# Side-chain chemistry of a minibinder against a TerB family tellurite resistance protein

The site on this TerB family tellurite resistance protein posed a mixed chemical problem: a polar loop ran directly into a helix bearing aromatic and aliphatic side chains. A binder had to meet both kinds of surface within a short stretch of chain.

Target sequence: MYRKDYFLNETQRLAQIIARLLGLKDKAESREELQQVYNHTLATEFSITEKELLELSLEDFKAWLTNQNFSAVKLDTLAQVLYLRAEPDGHNEHASLLMQKTITVYDMLEQEHHQQSFENIGKRAAIQNYLKQHGA

Starting design, a helical minibinder of 72 residues: NKEEEEIEELIRFFLEFLKLFRRRLKEIIEEYKRTGDEEEFREALEDLLAQLIRSTKQFLKRLREIIKKHNQ

Folding the sequences together gives this model.
Amino acid sequence: MYRKDYFLNETQRLAQIIARLLGLKDKAESREELQQVYNHTLATEFSITEKELLELSLEDFKAWLTNQNFSAVKLDTLAQVLYLRAEPDGHNEHASLLMQKTITVYDMLEQEHHQQSFENIGKRAAIQNYLKQHGA
Amino acid sequence: NKEEEEIEELIRFFLEFLKLFRRRLKEIIEEYKRTGDEEEFREALEDLLAQLIRSTKQFLKRLREIIKKHNQ
Repeated sequence: MYRKDYFLNETQRLAQIIARLLGLKDKAESREELQQVYNHTLATEFSITEKELLELSLEDFKAWLTNQNFSAVKLDTLAQVLYLRAEPDGHNEHASLLMQKTITVYDMLEQEHHQQSFENIGKRAAIQNYLKQHGA
Repeated sequence: NKEEEEIEELIRFFLEFLKLFRRRLKEIIEEYKRTGDEEEFREALEDLLAQLIRSTKQFLKRLREIIKKHNQ
């Protein structure tokens, strides 16, 4: 009983966070608030700072994800958060690193959680195009 | 022309999803043949079908957005 309510609340909470981030991204005057909500989300929902996340190698990032034992819903949320952060206005020097970590989360969702997603296929293709143009 | 390119790309992404869906369905069937576990089979199949419904809705939403963008 109590655990069912907790699971439903988690899904609703995470969806609200994504909706807020998407709404803030569409508003030019909200860039500082967008960054604050992004940092707060990483710290409170994923127990990691952006600096810590960026300093992890892809191998260590995968190990970290495995050790956190996040639910599929939480992993999907992390992928969305990282993707949104990595679509910069052209000044995010870490976009390629964030995109590579986003791909790592997609791989885990597909391989370990059996989550196949039309939307994530499109985002994976967009990441591949970005890396081709900027990583040549 | 640009509308057609965007629609064709969207179709390719949805076909790729269907390939992943088919592969996962085969895995679920093979696991059921191995274990005979009716409850596990039902839960995995229901989860996979929910993924199909969600992805189809996303596909249709994106298709309508492309058409609206280019045609009014």

All structures were modeled, and every verdict on binding was a prediction drawn from scoring a modeled interface, not a measurement. Each mutant was made from the working design, the best one up to that point, and compared with it.

## Leucine 48 to arginine

Leu48, on the binder's second helix, only grazed target Gln116. The arginine mutant scored below the starting design. Arg48 brushed target His114, Gln115 and Gln116, while nearby binder Gln51 lost its hydrogen bonds to that loop's backbone and traded packing against Gln115 for Ser117. The long arginine probably displaced its neighbor without offering a firm contact in return.

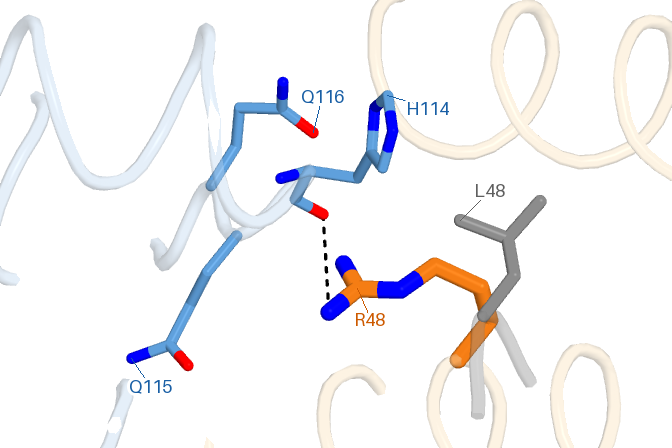
Leucine 48 to arginine, with the old side chain in gray, the new one in orange, and target His114, Gln115 and Gln116 in blue. Each close-up shows one of several predicted models, with close polar atoms joined by dashes; only those that persist from model to model count as bonds in the text.

## Glutamine 51 to serine

From the second helix, binder Gln51 hydrogen-bonded to the backbone of target His114 and Gln116 and lay against Gln115. The mutant was expected to be a weaker binder. Ser51 kept only a faint contact with target Gln116, so its hydroxyl apparently could not reach the backbone as the longer amide had.

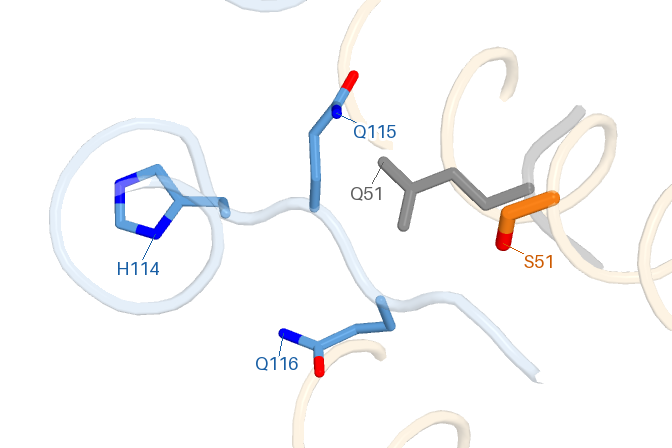
Glutamine 51 to serine, beside target His114, Gln115 and Gln116.

## Leucine 10 to alanine

Leu10, on the binder's first helix, rested against target Phe118. The alanine mutant scored far above the starting design and became the working design. Ala10 hardly reached the ring, but binder Arg62 now settled against it. Leucine's shape may have fitted this spot awkwardly, although the contacts alone did not explain so large a gain.

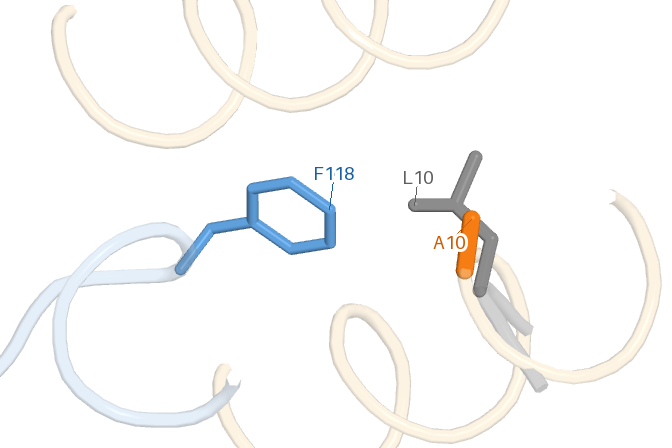
Leucine 10 to alanine, next to target Phe118.

## Glutamine 58 to tyrosine

Binder Gln58, on the second helix, lay against target Phe118 and Glu119 and hydrogen-bonded to the latter's backbone and side chain. With tyrosine there, predicted binding was much weaker. Tyr58 retained only the packing against Glu119. The rigid ring probably could not place a polar group where the amide had been.

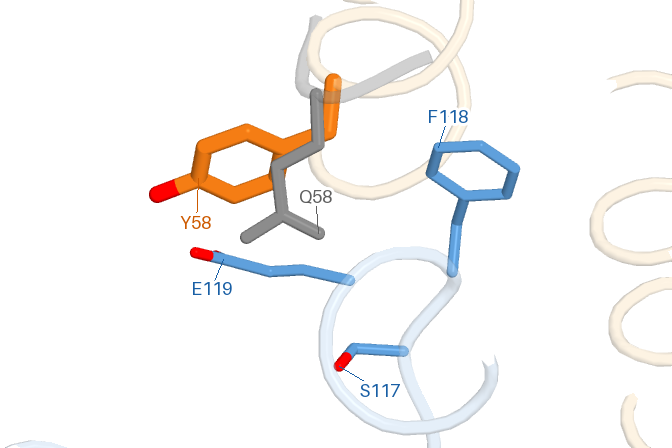
Glutamine 58 to tyrosine, with target Ser117, Phe118 and Glu119.

## Alanine 44 to aspartate

Ala44 sat on the binder's second helix and had no lasting contact with the target. This mutant scored far below the working design, and the complex could not be modeled reliably. No direct contact accounted for the drop. Aspartate suits helices less well than alanine and adds a charge, so it may have disturbed the binder's own structure.

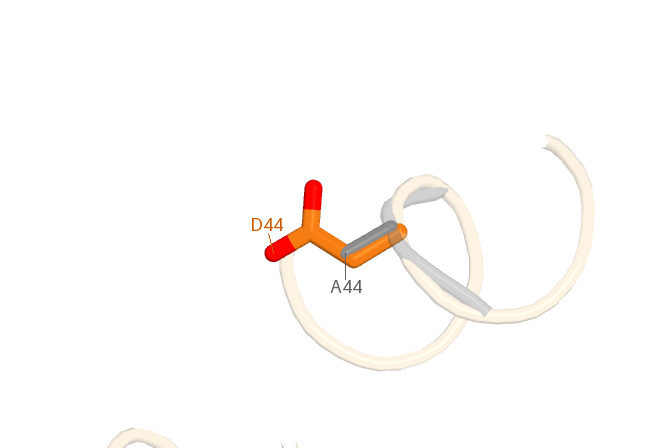
Alanine 44 to aspartate, overlaid on the working design's pose, with no target residue near enough to draw.

## Phenylalanine 59 to aspartate

Binder Phe59, also on the second helix, packed against target Phe118. The aspartate mutant was expected to be a far weaker binder, and its placement on the target was uncertain. A carboxylate is costly to bury, and it likely spoiled the nonpolar surface that received the target's ring.

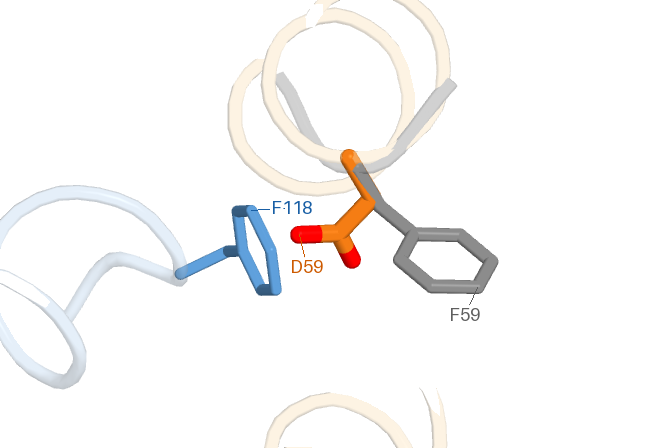
Phenylalanine 59 to aspartate, overlaid on the working design's pose beside target Phe118.

## Phenylalanine 59 to tryptophan

The same binder phenylalanine, in contact with target Phe118, was exchanged for a larger aromatic residue. The result fell far below the working design. The binder adopted a different pose, in which Trp59 made no persistent contact with the target. Aromatic character alone seemed insufficient, perhaps because the indole was too bulky for the space.

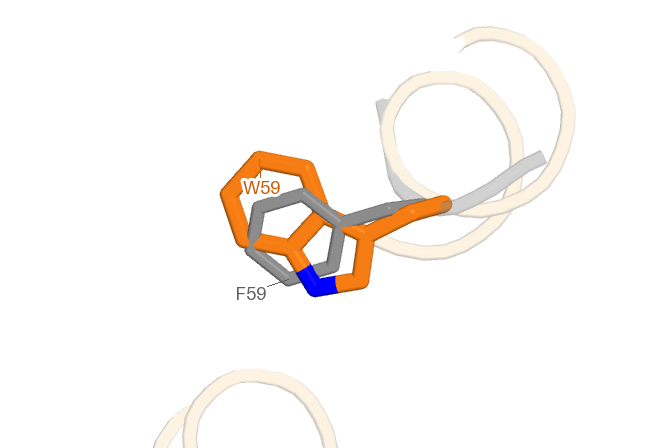
Phenylalanine 59 to tryptophan, with the earlier binder overlaid on the mutant's pose and no target residue near enough to draw.

## Glutamine 51 to leucine

Binder Gln51, hydrogen-bonded to the backbone of target His114 and Gln116, was replaced by a nonpolar residue of similar size. Much weaker binding was predicted, and no dependable bound arrangement emerged. Taken with the serine mutant, this suggested that the position needed both reach and hydrogen-bonding ability.

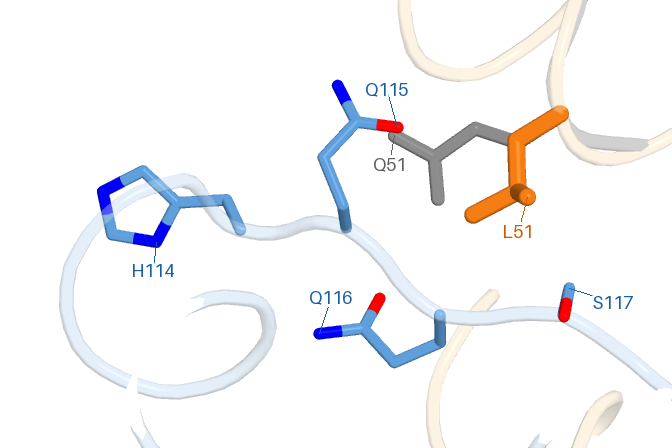
Glutamine 51 to leucine, overlaid on the working design's pose with target His114, Gln115, Gln116 and Ser117.

## Phenylalanine 17 to isoleucine

On the binder's first helix, Phe17 covered target Gln116 and Ser117 at the end of the loop. The isoleucine mutant scored far below the working design and could not be positioned with confidence. A smaller, branched side chain presumably could not reproduce the broad face that the ring had laid against the loop.

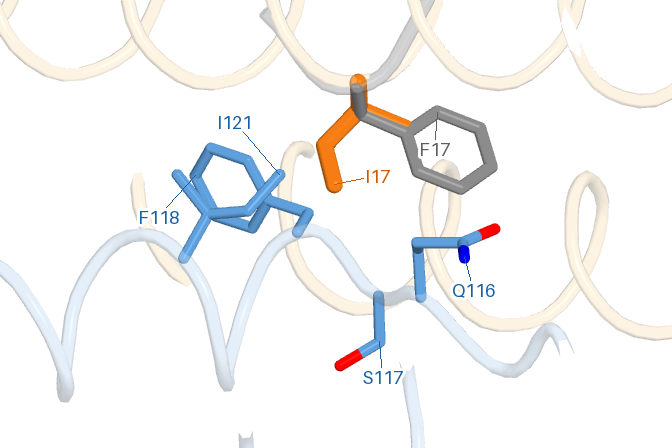
Phenylalanine 17 to isoleucine, overlaid on the working design's pose with target Gln116, Ser117, Phe118 and Ile121.

## Alanine 10 to isoleucine

Binder Ala10 made only glancing contact with target Phe118. The isoleucine mutant was expected to be a stronger binder, and the mutation was carried forward. Ile10 packed against the ring, as the original leucine had. Because these isomers ranked on opposite sides of alanine, shape probably mattered more than size, with isoleucine's branching filling the gap more comfortably.

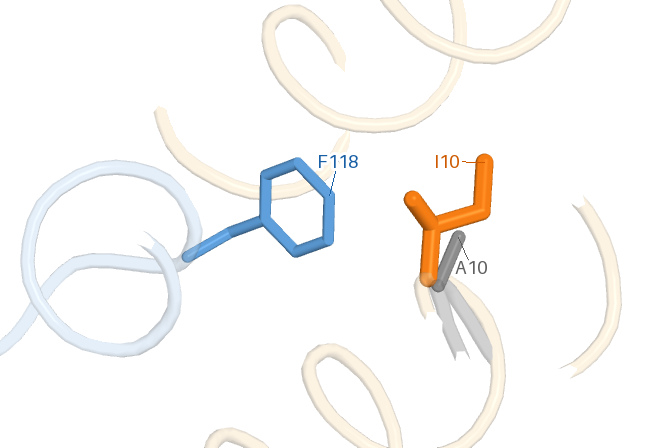
Alanine 10 to isoleucine, next to target Phe118.

## Leucine 20 to tryptophan

Leu20, on the binder's first helix, leaned on target Gln116. The tryptophan mutant scored above the working design and replaced it. Trp20 extended across target His114, Gln115 and Gln116. The wide indole likely helped by covering more of the loop, since even polar residues offer carbon atoms and flat groups to pack against.

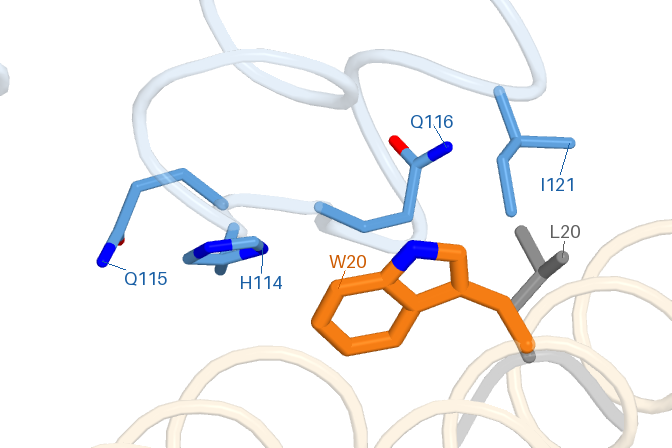
Leucine 20 to tryptophan, with target His114, Gln115, Gln116 and Ile121.

## Arginine 54 to lysine

Binder Arg54, on the second helix, formed a salt bridge with target Asp76. The lysine mutant scored about level with the working design, so arginine stayed. Lys54 made the same salt bridge, suggesting that either positive group could serve.

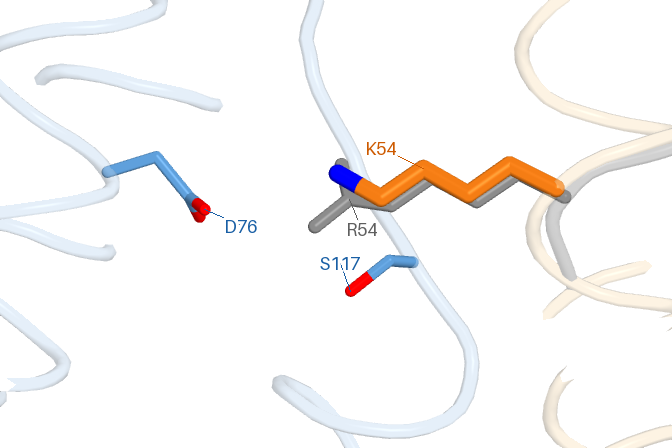
Arginine 54 to lysine, with target Asp76 and Ser117.

## Leucine 15 to arginine

Leu15 lay on the binder's first helix without consistently touching the target. Predicted binding was essentially unchanged, and the mutation was not kept. Arg15 also stayed clear of the target, probably leaving its charge in solvent.

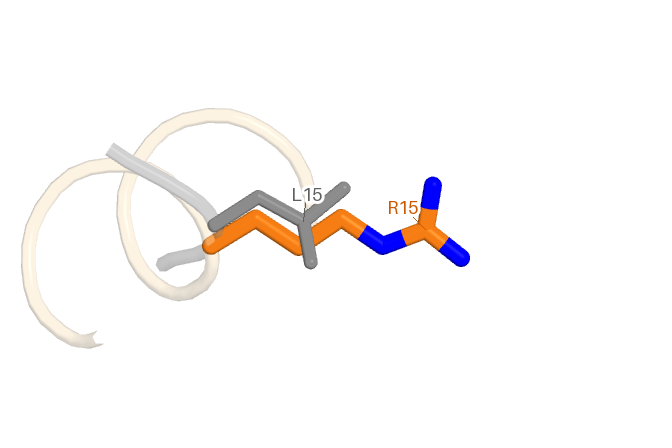
Leucine 15 to arginine, with no target residue near enough to draw.

## Glutamine 58 to leucine

In the working design, binder Gln58 now hydrogen-bonded to the backbone of target Phe118 and Glu119 and packed against both. The leucine mutant was expected to be a weaker binder. Leu58 only skimmed those residues, and the salt bridge from binder Arg54 to target Asp76 disappeared. As with tyrosine, losing the amide's hydrogen bonds was a likely cause.

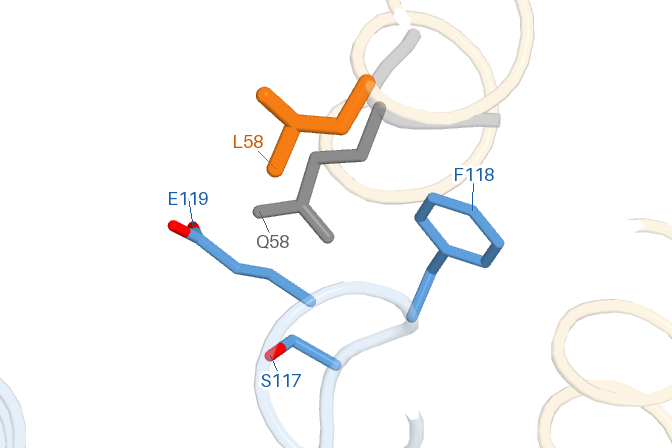
Glutamine 58 to leucine, with target Ser117, Phe118 and Glu119.

## Phenylalanine 13 to threonine

Phe13, on the binder's first helix, lay along the target helix at Phe118, Ile121, Gly122 and Ala125. The threonine mutant scored about the same as the working design and was not adopted. Thr13 still met Phe118 and Ile121, which suggested that the contacts farther along the target helix contributed little.

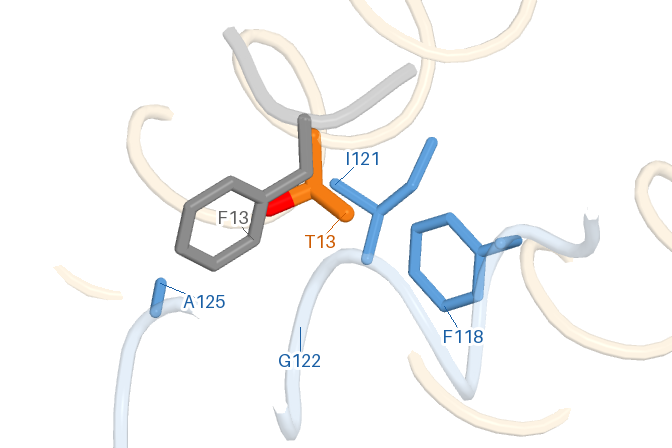
Phenylalanine 13 to threonine, with target Phe118, Ile121, Gly122 and Ala125.

## Phenylalanine 13 to leucine

Binder Phe13, spanning the target helix from Phe118 to Ala125, was also changed to leucine. Expected binding stayed much as it was, and phenylalanine remained. Leu13 touched target Phe118, Ile121 and Gly122. Modest packing appeared to suffice here, with or without a ring.

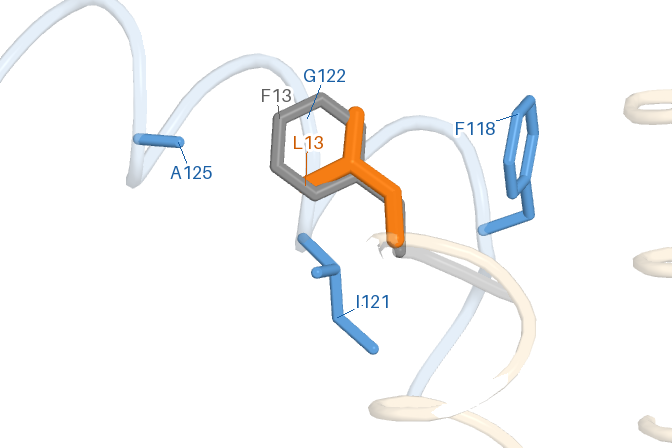
Phenylalanine 13 to leucine, with target Phe118, Ile121, Gly122 and Ala125.

## Aspartate 47 to leucine

Asp47, on the binder's second helix, hydrogen-bonded to target Gln115. The mutant scored on a par with the working design, which was retained. Leu47 lost that bond and lightly brushed target His113 and His114. The bond may have been worth little because water could readily replace it.

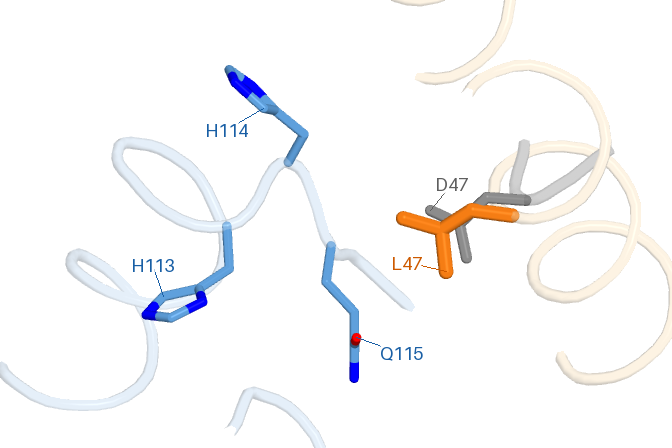
Aspartate 47 to leucine, with target His113, His114 and Gln115.

## The final design

The best design of the series carried two mutations relative to the start, leucine 10 to isoleucine and leucine 20 to tryptophan. It scored far above the starting design, and its interface was modeled with confidence.

Final sequence: NKEEEEIEEIIRFFLEFLKWFRRRLKEIIEEYKRTGDEEEFREALEDLLAQLIRSTKQFLKRLREIIKKHNQ

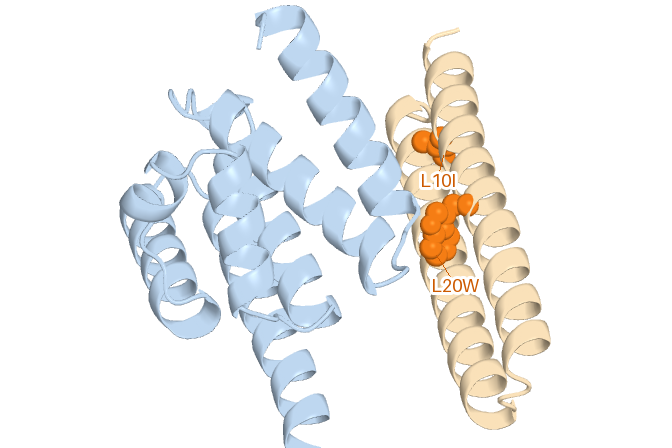
The final complex, with the target in pale blue, the binder in pale orange, and the side chains of binder Ile10 and Trp20 as orange spheres.

## What this target wants from a binder

The predictions favored a closely fitted, largely nonpolar surround for target Phe118, formed by binder Ile10, Phe13, Phe14 and Phe59 with Arg62 alongside. At position 10, isoleucine ranked above alanine and alanine far above leucine. Phenylalanine was strongly preferred to aspartate or tryptophan at 59. Against the target loop, the models favored flat aromatic side chains, with phenylalanine at binder position 17 and tryptophan at 20.

They also favored glutamines at binder positions 51 and 58, whose amides reached the target backbone from His114 to Glu119. Binder Ser55 bonded to the same stretch but, like Phe14 and Arg62, was never varied. Positions 13, 15 and 47 tolerated the replacements tried, and either arginine or lysine at 54 paired with target Asp76.

The predictions argued against replacing those glutamines with shorter, nonpolar or aromatic residues, giving up the ring at 17 for isoleucine, placing arginine at 48 beside binder Gln51, or putting aspartate at 44, even though that position had no lasting contact with the target.